# Designing a minibinder against ribosomal protein eL30

The target is eL30, a protein of the large ribosomal subunit of Methanosphaerula palustris. The site combines the polar start of a helix with a neighbouring, largely hydrophobic loop.

Target sequence: MDFNASLRKAIKTGDVLLGQNSTAECIKDGKAQMIVVAANCPSTYRTMLDEQNDVYVHTYEGSSMQLGKACGKPFMVSALAIVNAGESDIISLKRA

Starting binder, 63 residues: SRRLVRRIFRELVNNIPAVQDFSDEDIEEYLEHQRKEYGLSDSEVAMLRSLVEKEKRERLANQ

Folding the sequences together gives this model.
């Protein structure tokens, strides 16, 4: 798949929360279907995510600056949560 | 706080090389994102806006 295109489709047609704090709250509320983290996401944050066994975490092959640009946003994105993929096929990355 | 706003601003400057190309809509979208993520007050948002606009002006003046 073209990941950047699939991500933009999810943002446009689904429900996607951008940012480390928004992602953490989404996980706590049990709403996240999938999480995407930038390659340079802080290691302490990633360790916290890895302890969340119920939610698939995908590592984006790029920095938080590149992920922000992929989202079409003028800010860095270190982590994001997919609540609803809408018309996007991005959820197909989940293995289980 | 003033320290939090400076930290947020420094992250922008260090990580987003094209701040001078931000449209007014880009600035508003950036500020709203930071307000949500950090729980910024109206005065903190105003301070951050001023810093971003000043940085944009200074970069354009130095081109």
């Amino acid at each position: 798949m073209d990941f950047n295109a699939s991500l933009r489709k999810a943002i446009k047609t689904g429900d996607v929360l951008l940012g480390q704090n928004s992602t953490a709250e989404c996980i706590k509320d049990g709403k996240a279907q999938m999480i995407v983290v930038a390659a340079n996401c802080p290691s302490t944050y990633r360790t916290m995510l890895d302890e969340q066994n119920d939610v698939y975490v995908h590592t984006y092959e790029g920095s938080s600056m590149q992920l922000g640009k992929a989202c079409g946003k003028p800010f860095m994105v270190s982590a994001l949560a997919i609540v609803n993929a809408g018309e996007s096929d991005i959820i197909s990355l989940k293995r289980a | 706080s003033r320290r939090l706003v400076r930290r947020i601003f420094r992250e922008l400057v260090n990580n987003i090389p094209a701040v001078q190309d931000f449209s007014d809509e880009d600035i508003e979208e950036y500020l709203e994102h930071q307000r949500k993520e950090y729980g910024l007050s109206d005065s903190e948002v105003a301070m951050l806006r001023s810093l971003v606009e000043k940085e944009k002006r200074e970069r354009l003046a130095n081109q």

All structures and outcomes here are computed predictions rather than measurements, so real binding may differ. Each candidate mutates the best design so far, initially the starting binder.

## The binder's helices and their connecting loop

What follows from p.Glu11Lys in helix 1 together with p.Asp26Gly in helix 2?

Computed binding goes down, and both are dropped. Binder Glu11 grazes target Met76 and binder Asp26 rests on target Pro74, whereas the candidate cannot be placed reliably. Charge reversal or a more flexible helix could be responsible, but the pair does not separate them.

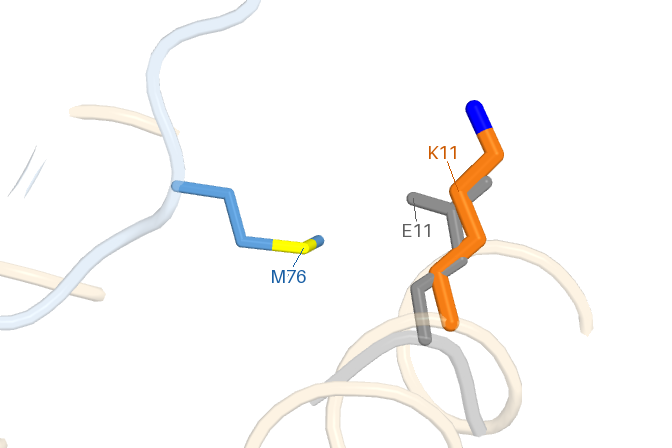
The p.Glu11Lys mutation near target Met76, with the old side chain gray, the new one orange and the target blue. Throughout, dashed lines are the polar contacts of just the one model drawn; the description keeps to bonds found in a majority of the models.

How does p.Tyr38His, in helix 2, fare?

It scores about level and is not kept. Neither ring makes a lasting contact with the target, which may explain the indifference.

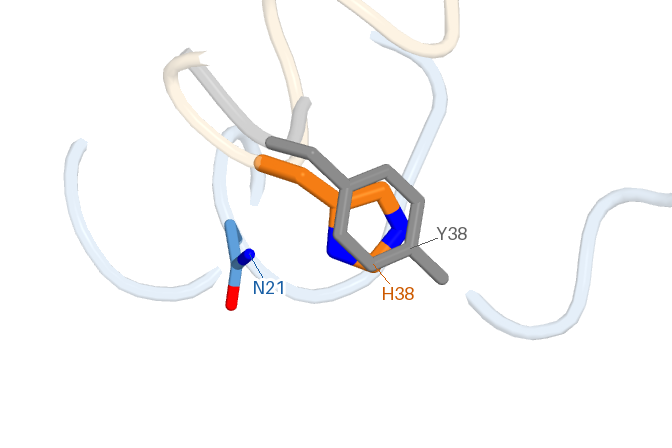
The p.Tyr38His mutation beside target Asn21.

What do p.Glu29Ala and p.Glu37Asp, both in helix 2, do together?

The modelled interface improves, and both carry forward. Binder position 29 gives up a salt bridge to target Lys73 and packing against Pro74, leaving alanine brushing target Phe75. Binder Ile16 and Tyr30 gain contact with that ring. The shorter binder Asp37 still lies against target Gly19 and Asn21 and hydrogen-bonds to Asn21 and Ser22. This candidate alone cannot assign credit to either mutation.

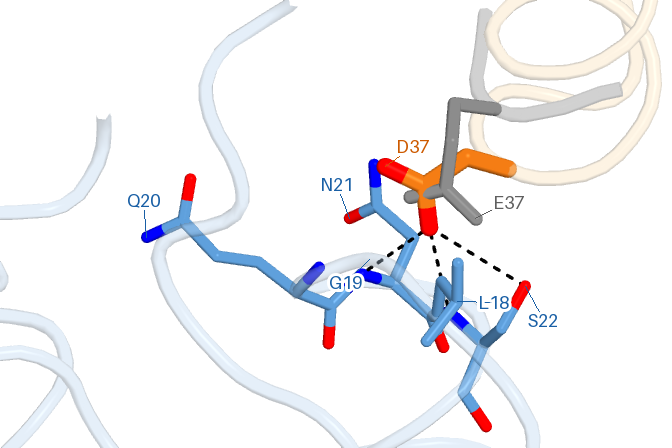
The p.Glu37Asp mutation beside target Leu18 through Ser22.

What happens when p.Ile16Gly removes a side chain from the binder's loop?

Computed binding goes up, making this the best design so far. Isoleucine sits against target Met65, Phe75 and Met76, while glycine only skims the methionines. However, binder Pro17 now meets target Met65 and Phe75, and binder Leu12 replaces Asn15 against target Met76. Glycine's size or flexibility may let its neighbours settle more comfortably.

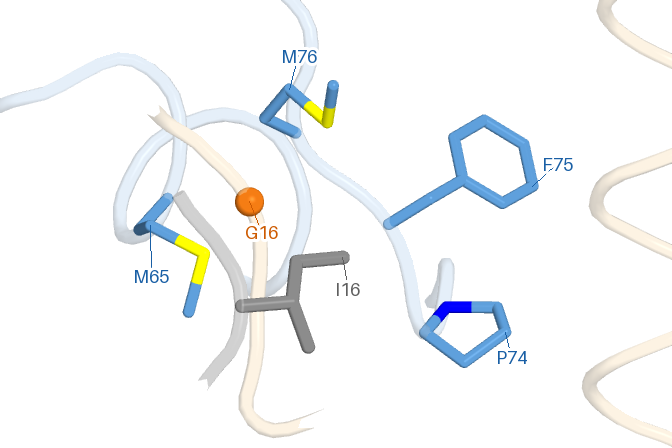
The p.Ile16Gly mutation with target Met65, Pro74, Phe75 and Met76.

## Helix 2 and the surface around target Asn21

What does p.Tyr38His do in this background?

Computed binding holds about steady, so tyrosine stays. Histidine turns a glancing contact with target Asn21 into a hydrogen bond, perhaps worth little more than the bonds to water it would replace.

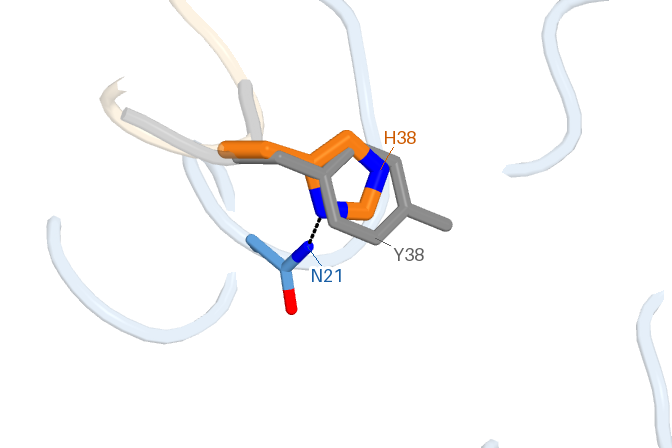
The p.Tyr38His mutation near target Asn21.

How does the pair p.His33Tyr and p.Asp37Lys compare?

It scores far below the best design so far and is discarded. Beforehand, binder His33 leans on target Leu18 and Phe75, and binder Asp37 bonds to the backbone of target Asn21 and Ser22. Afterwards, no dependable arrangement emerges. Backbone NH groups at a helix start favor a negative partner, making lysine a plausible culprit, though tyrosine may contribute.

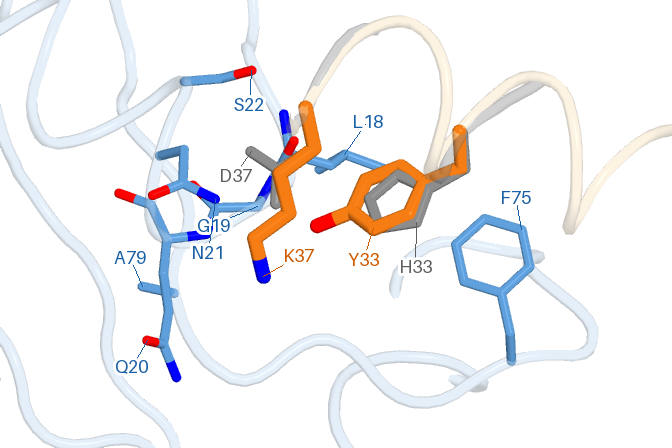
The p.His33Tyr and p.Asp37Lys mutations overlaid on the earlier pose, near target Leu18 through Ser22 and Phe75.

What about p.His33Phe alone?

The modelled interface is about as good as before, and histidine remains. Phenylalanine keeps the contacts with target Leu18 and Phe75 and adds Gly19, while binder Asp37 gains a hydrogen bond to target Asn21. This suggests that a ring matters more here than histidine's polar atoms.

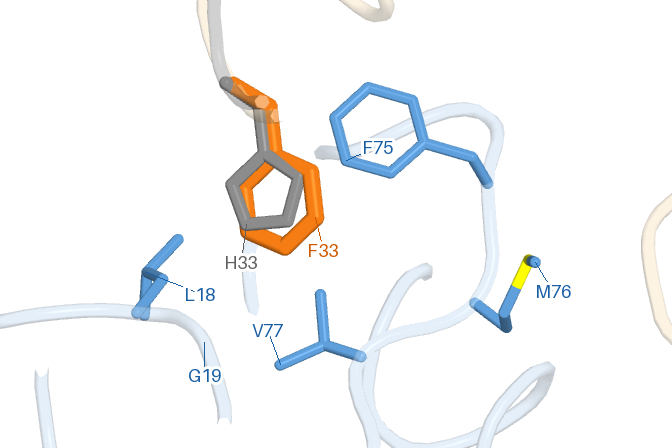
The p.His33Phe mutation with target Leu18, Gly19 and Phe75.

What results from combining p.His33Trp with p.Asp37Phe?

Computed binding goes down sharply, and neither is retained. The packing of binder His33 and the hydrogen bonds of Asp37 give way to an uncertain placement. Phenylalanine's side chain cannot replace those bonds, and tryptophan may be too bulky, but their effects are entangled.

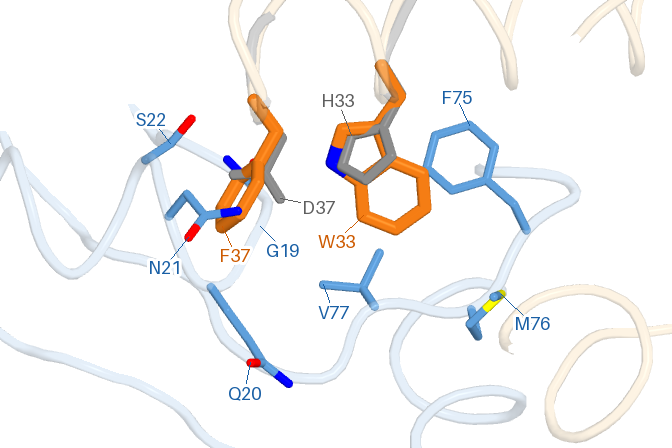
The p.His33Trp and p.Asp37Phe mutations overlaid on the earlier pose, near target Leu18 through Ser22 and Phe75.

What is the effect of p.Asp37Glu, which restores the starting residue?

It is expected to hurt, so aspartate stays. Glutamate keeps the hydrogen bonds to target Asn21 and Ser22 and also reaches the backbone of Gln20. Elsewhere, binder Glu11 takes over from Leu12 against target Met76. The longer side chain may shift the whole binder unfavorably despite its extra bonds, which suggests that aspartate contributes to the earlier paired gain.

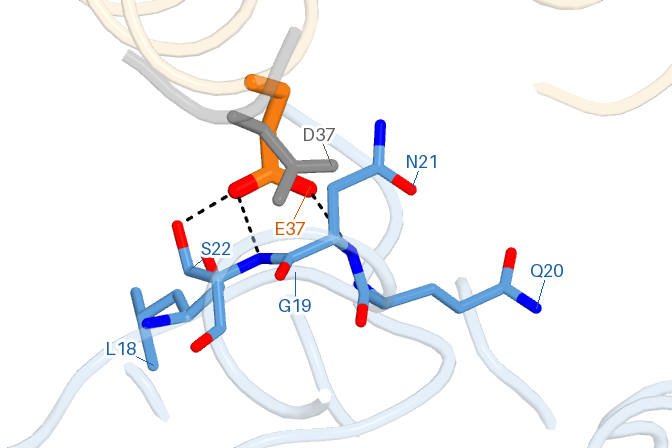
The p.Asp37Glu mutation beside target Leu18 through Ser22.

And p.Asp37Ile?

The modelled interface deteriorates severely, and the candidate is set aside. Isoleucine has no side-chain oxygen to bond with target Asn21 and Ser22, and the binder's position becomes unclear. As a lone mutation, this is the strongest sign that the carboxylate anchors the interface.

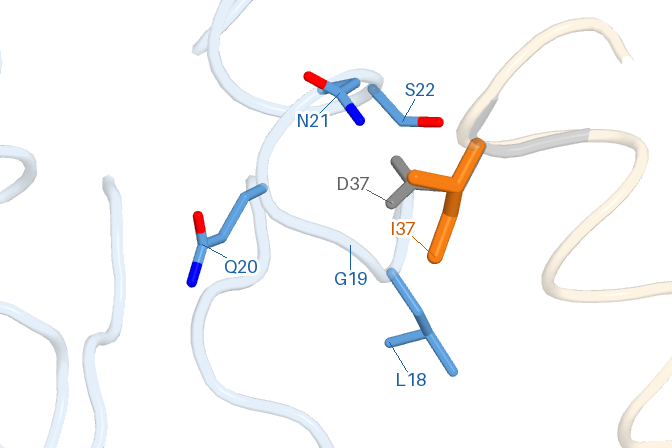
The p.Asp37Ile mutation overlaid on the earlier pose, beside target Leu18 through Ser22.

## The target loop from Pro74 to Met76

Does p.Asp26Glu, in helix 2, change the outcome?

It is expected to make little difference and is not adopted. Either acid rests on target Pro74, and binder Glu11 gains packing against target Met76. Position 26 seems less sensitive to length than position 37.

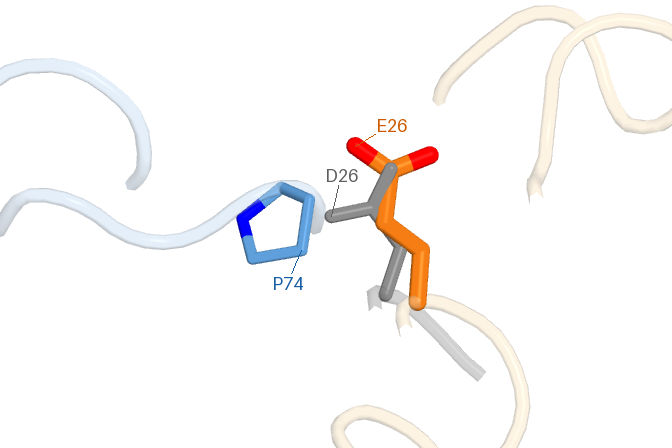
The p.Asp26Glu mutation next to target Pro74.

How does p.Glu11Asp, in helix 1, perform?

It scores above the best design so far and takes its place. Both glutamate and aspartate make only marginal contact with target Met76, so the contacts do not explain the gain.

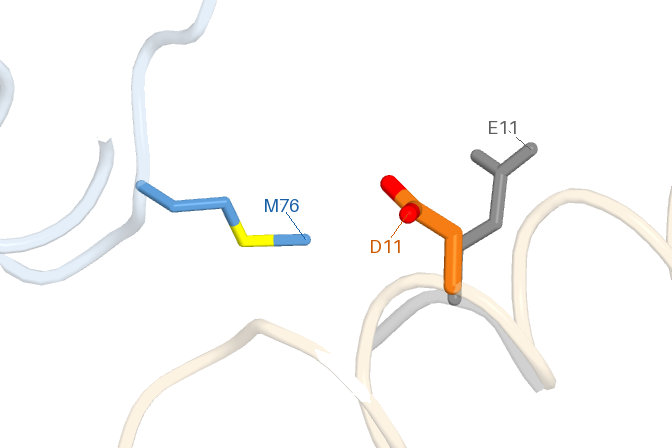
The p.Glu11Asp mutation next to target Met76.

What comes of p.Asp26Met?

Computed binding goes down, and aspartate is retained. Methionine still lies against target Pro74, and the backbone of binder Asp37 even gains a hydrogen bond to target Asn21. Since glutamate is tolerated, the cost may lie in losing negative charge near a target loop that carries Lys73.

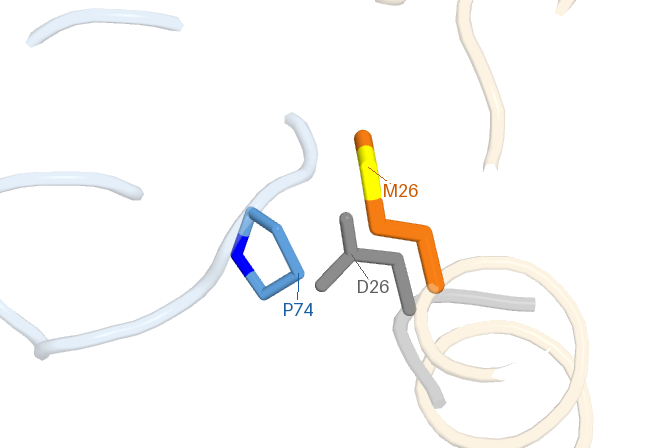
The p.Asp26Met mutation beside target Pro74.

What does p.Gly16Phe do in the binder's loop?

The modelled interface deteriorates, so glycine stays. Where glycine only skims the surface, phenylalanine presses on target Met65, Pro74, Phe75 and Met76, but binder Pro17 loses target Phe75. As with isoleucine, bulk here appears to compete with the neighbouring proline's fit.

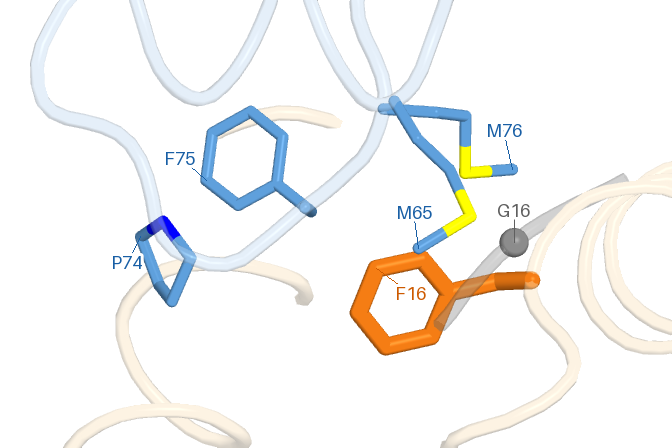
The p.Gly16Phe mutation with target Met65, Pro74, Phe75 and Met76.

What if p.Gly16Phe comes with p.Asp26Trp?

The pair is expected to hurt greatly and is rejected. Tryptophan keeps the packing against target Pro74, bonds to its backbone and reaches Phe75. Binder Ala29 and Tyr30 gain packing against target Phe75 and Met76, respectively. Yet binder Phe16 finds no stable partner, and Pro17 loses both target Met65 and Phe75. Helix 2 seemingly gains contact at the expense of the binder's loop.

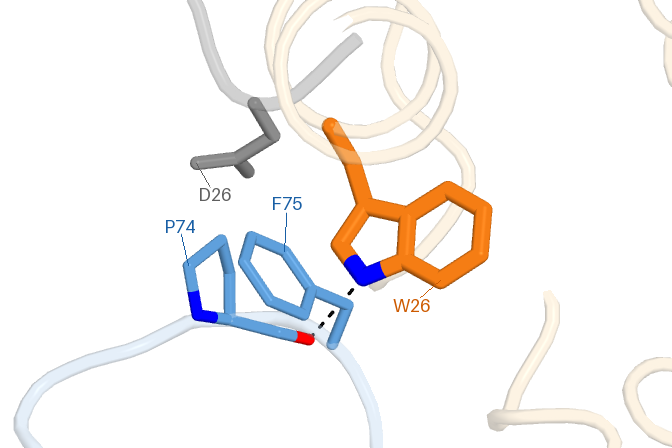
The p.Asp26Trp mutation beside target Pro74 and Phe75.

## The rim beside target Asn21

Where does p.Tyr38Thr leave the design?

Computed binding is essentially unchanged, and tyrosine remains. By now tyrosine rests against target Asn21. Threonine merely brushes that residue, while binder Asp37 gains a hydrogen bond to it. Like the histidine candidates, this points to a permissive position.

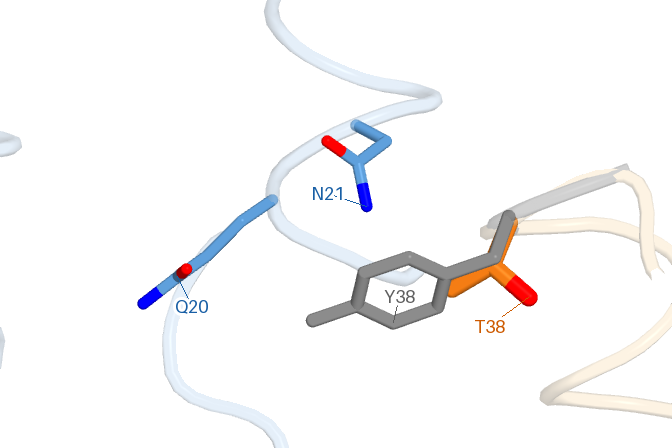
The p.Tyr38Thr mutation near target Gln20 and Asn21.

## The whole interface

The overall best design carries p.Glu11Asp, p.Ile16Gly, p.Glu29Ala and p.Glu37Asp. It scores far above the start, and its interface is predicted with confidence.

Final sequence: SRRLVRRIFRDLVNNGPAVQDFSDEDIEAYLEHQRKDYGLSDSEVAMLRSLVEKEKRERLANQ

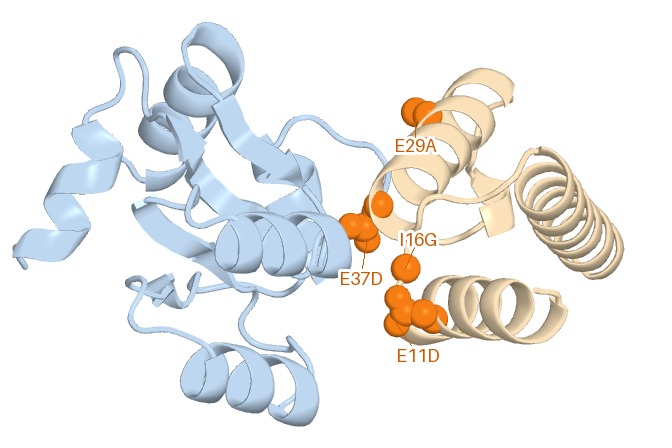
The final complex, with the target pale blue, the binder pale orange and side chains that differ from the start as orange spheres.

The predictions favor a short acid at binder position 37, hydrogen-bonded to the backbone of target Gln20, Asn21 and Ser22. Around it they favor rings and hydrophobic packing: histidine or phenylalanine at binder position 33 against target Leu18 and Phe75, binder Tyr30 against target Phe75, binder Pro17 against target Met65 and Phe75, and binder Leu12 against target Met76. The roles of those last three binder residues rest on contacts alone.

Elsewhere in the binder, they favor glycine at 16, either acid at 26 and, for unclear reasons, aspartate at 11, while 38 accepts tyrosine, histidine or threonine. They argue against lengthening or removing the acid at 37, putting a hydrophobic side chain at 26, and adding bulk at 16, even when these mutations create new contacts.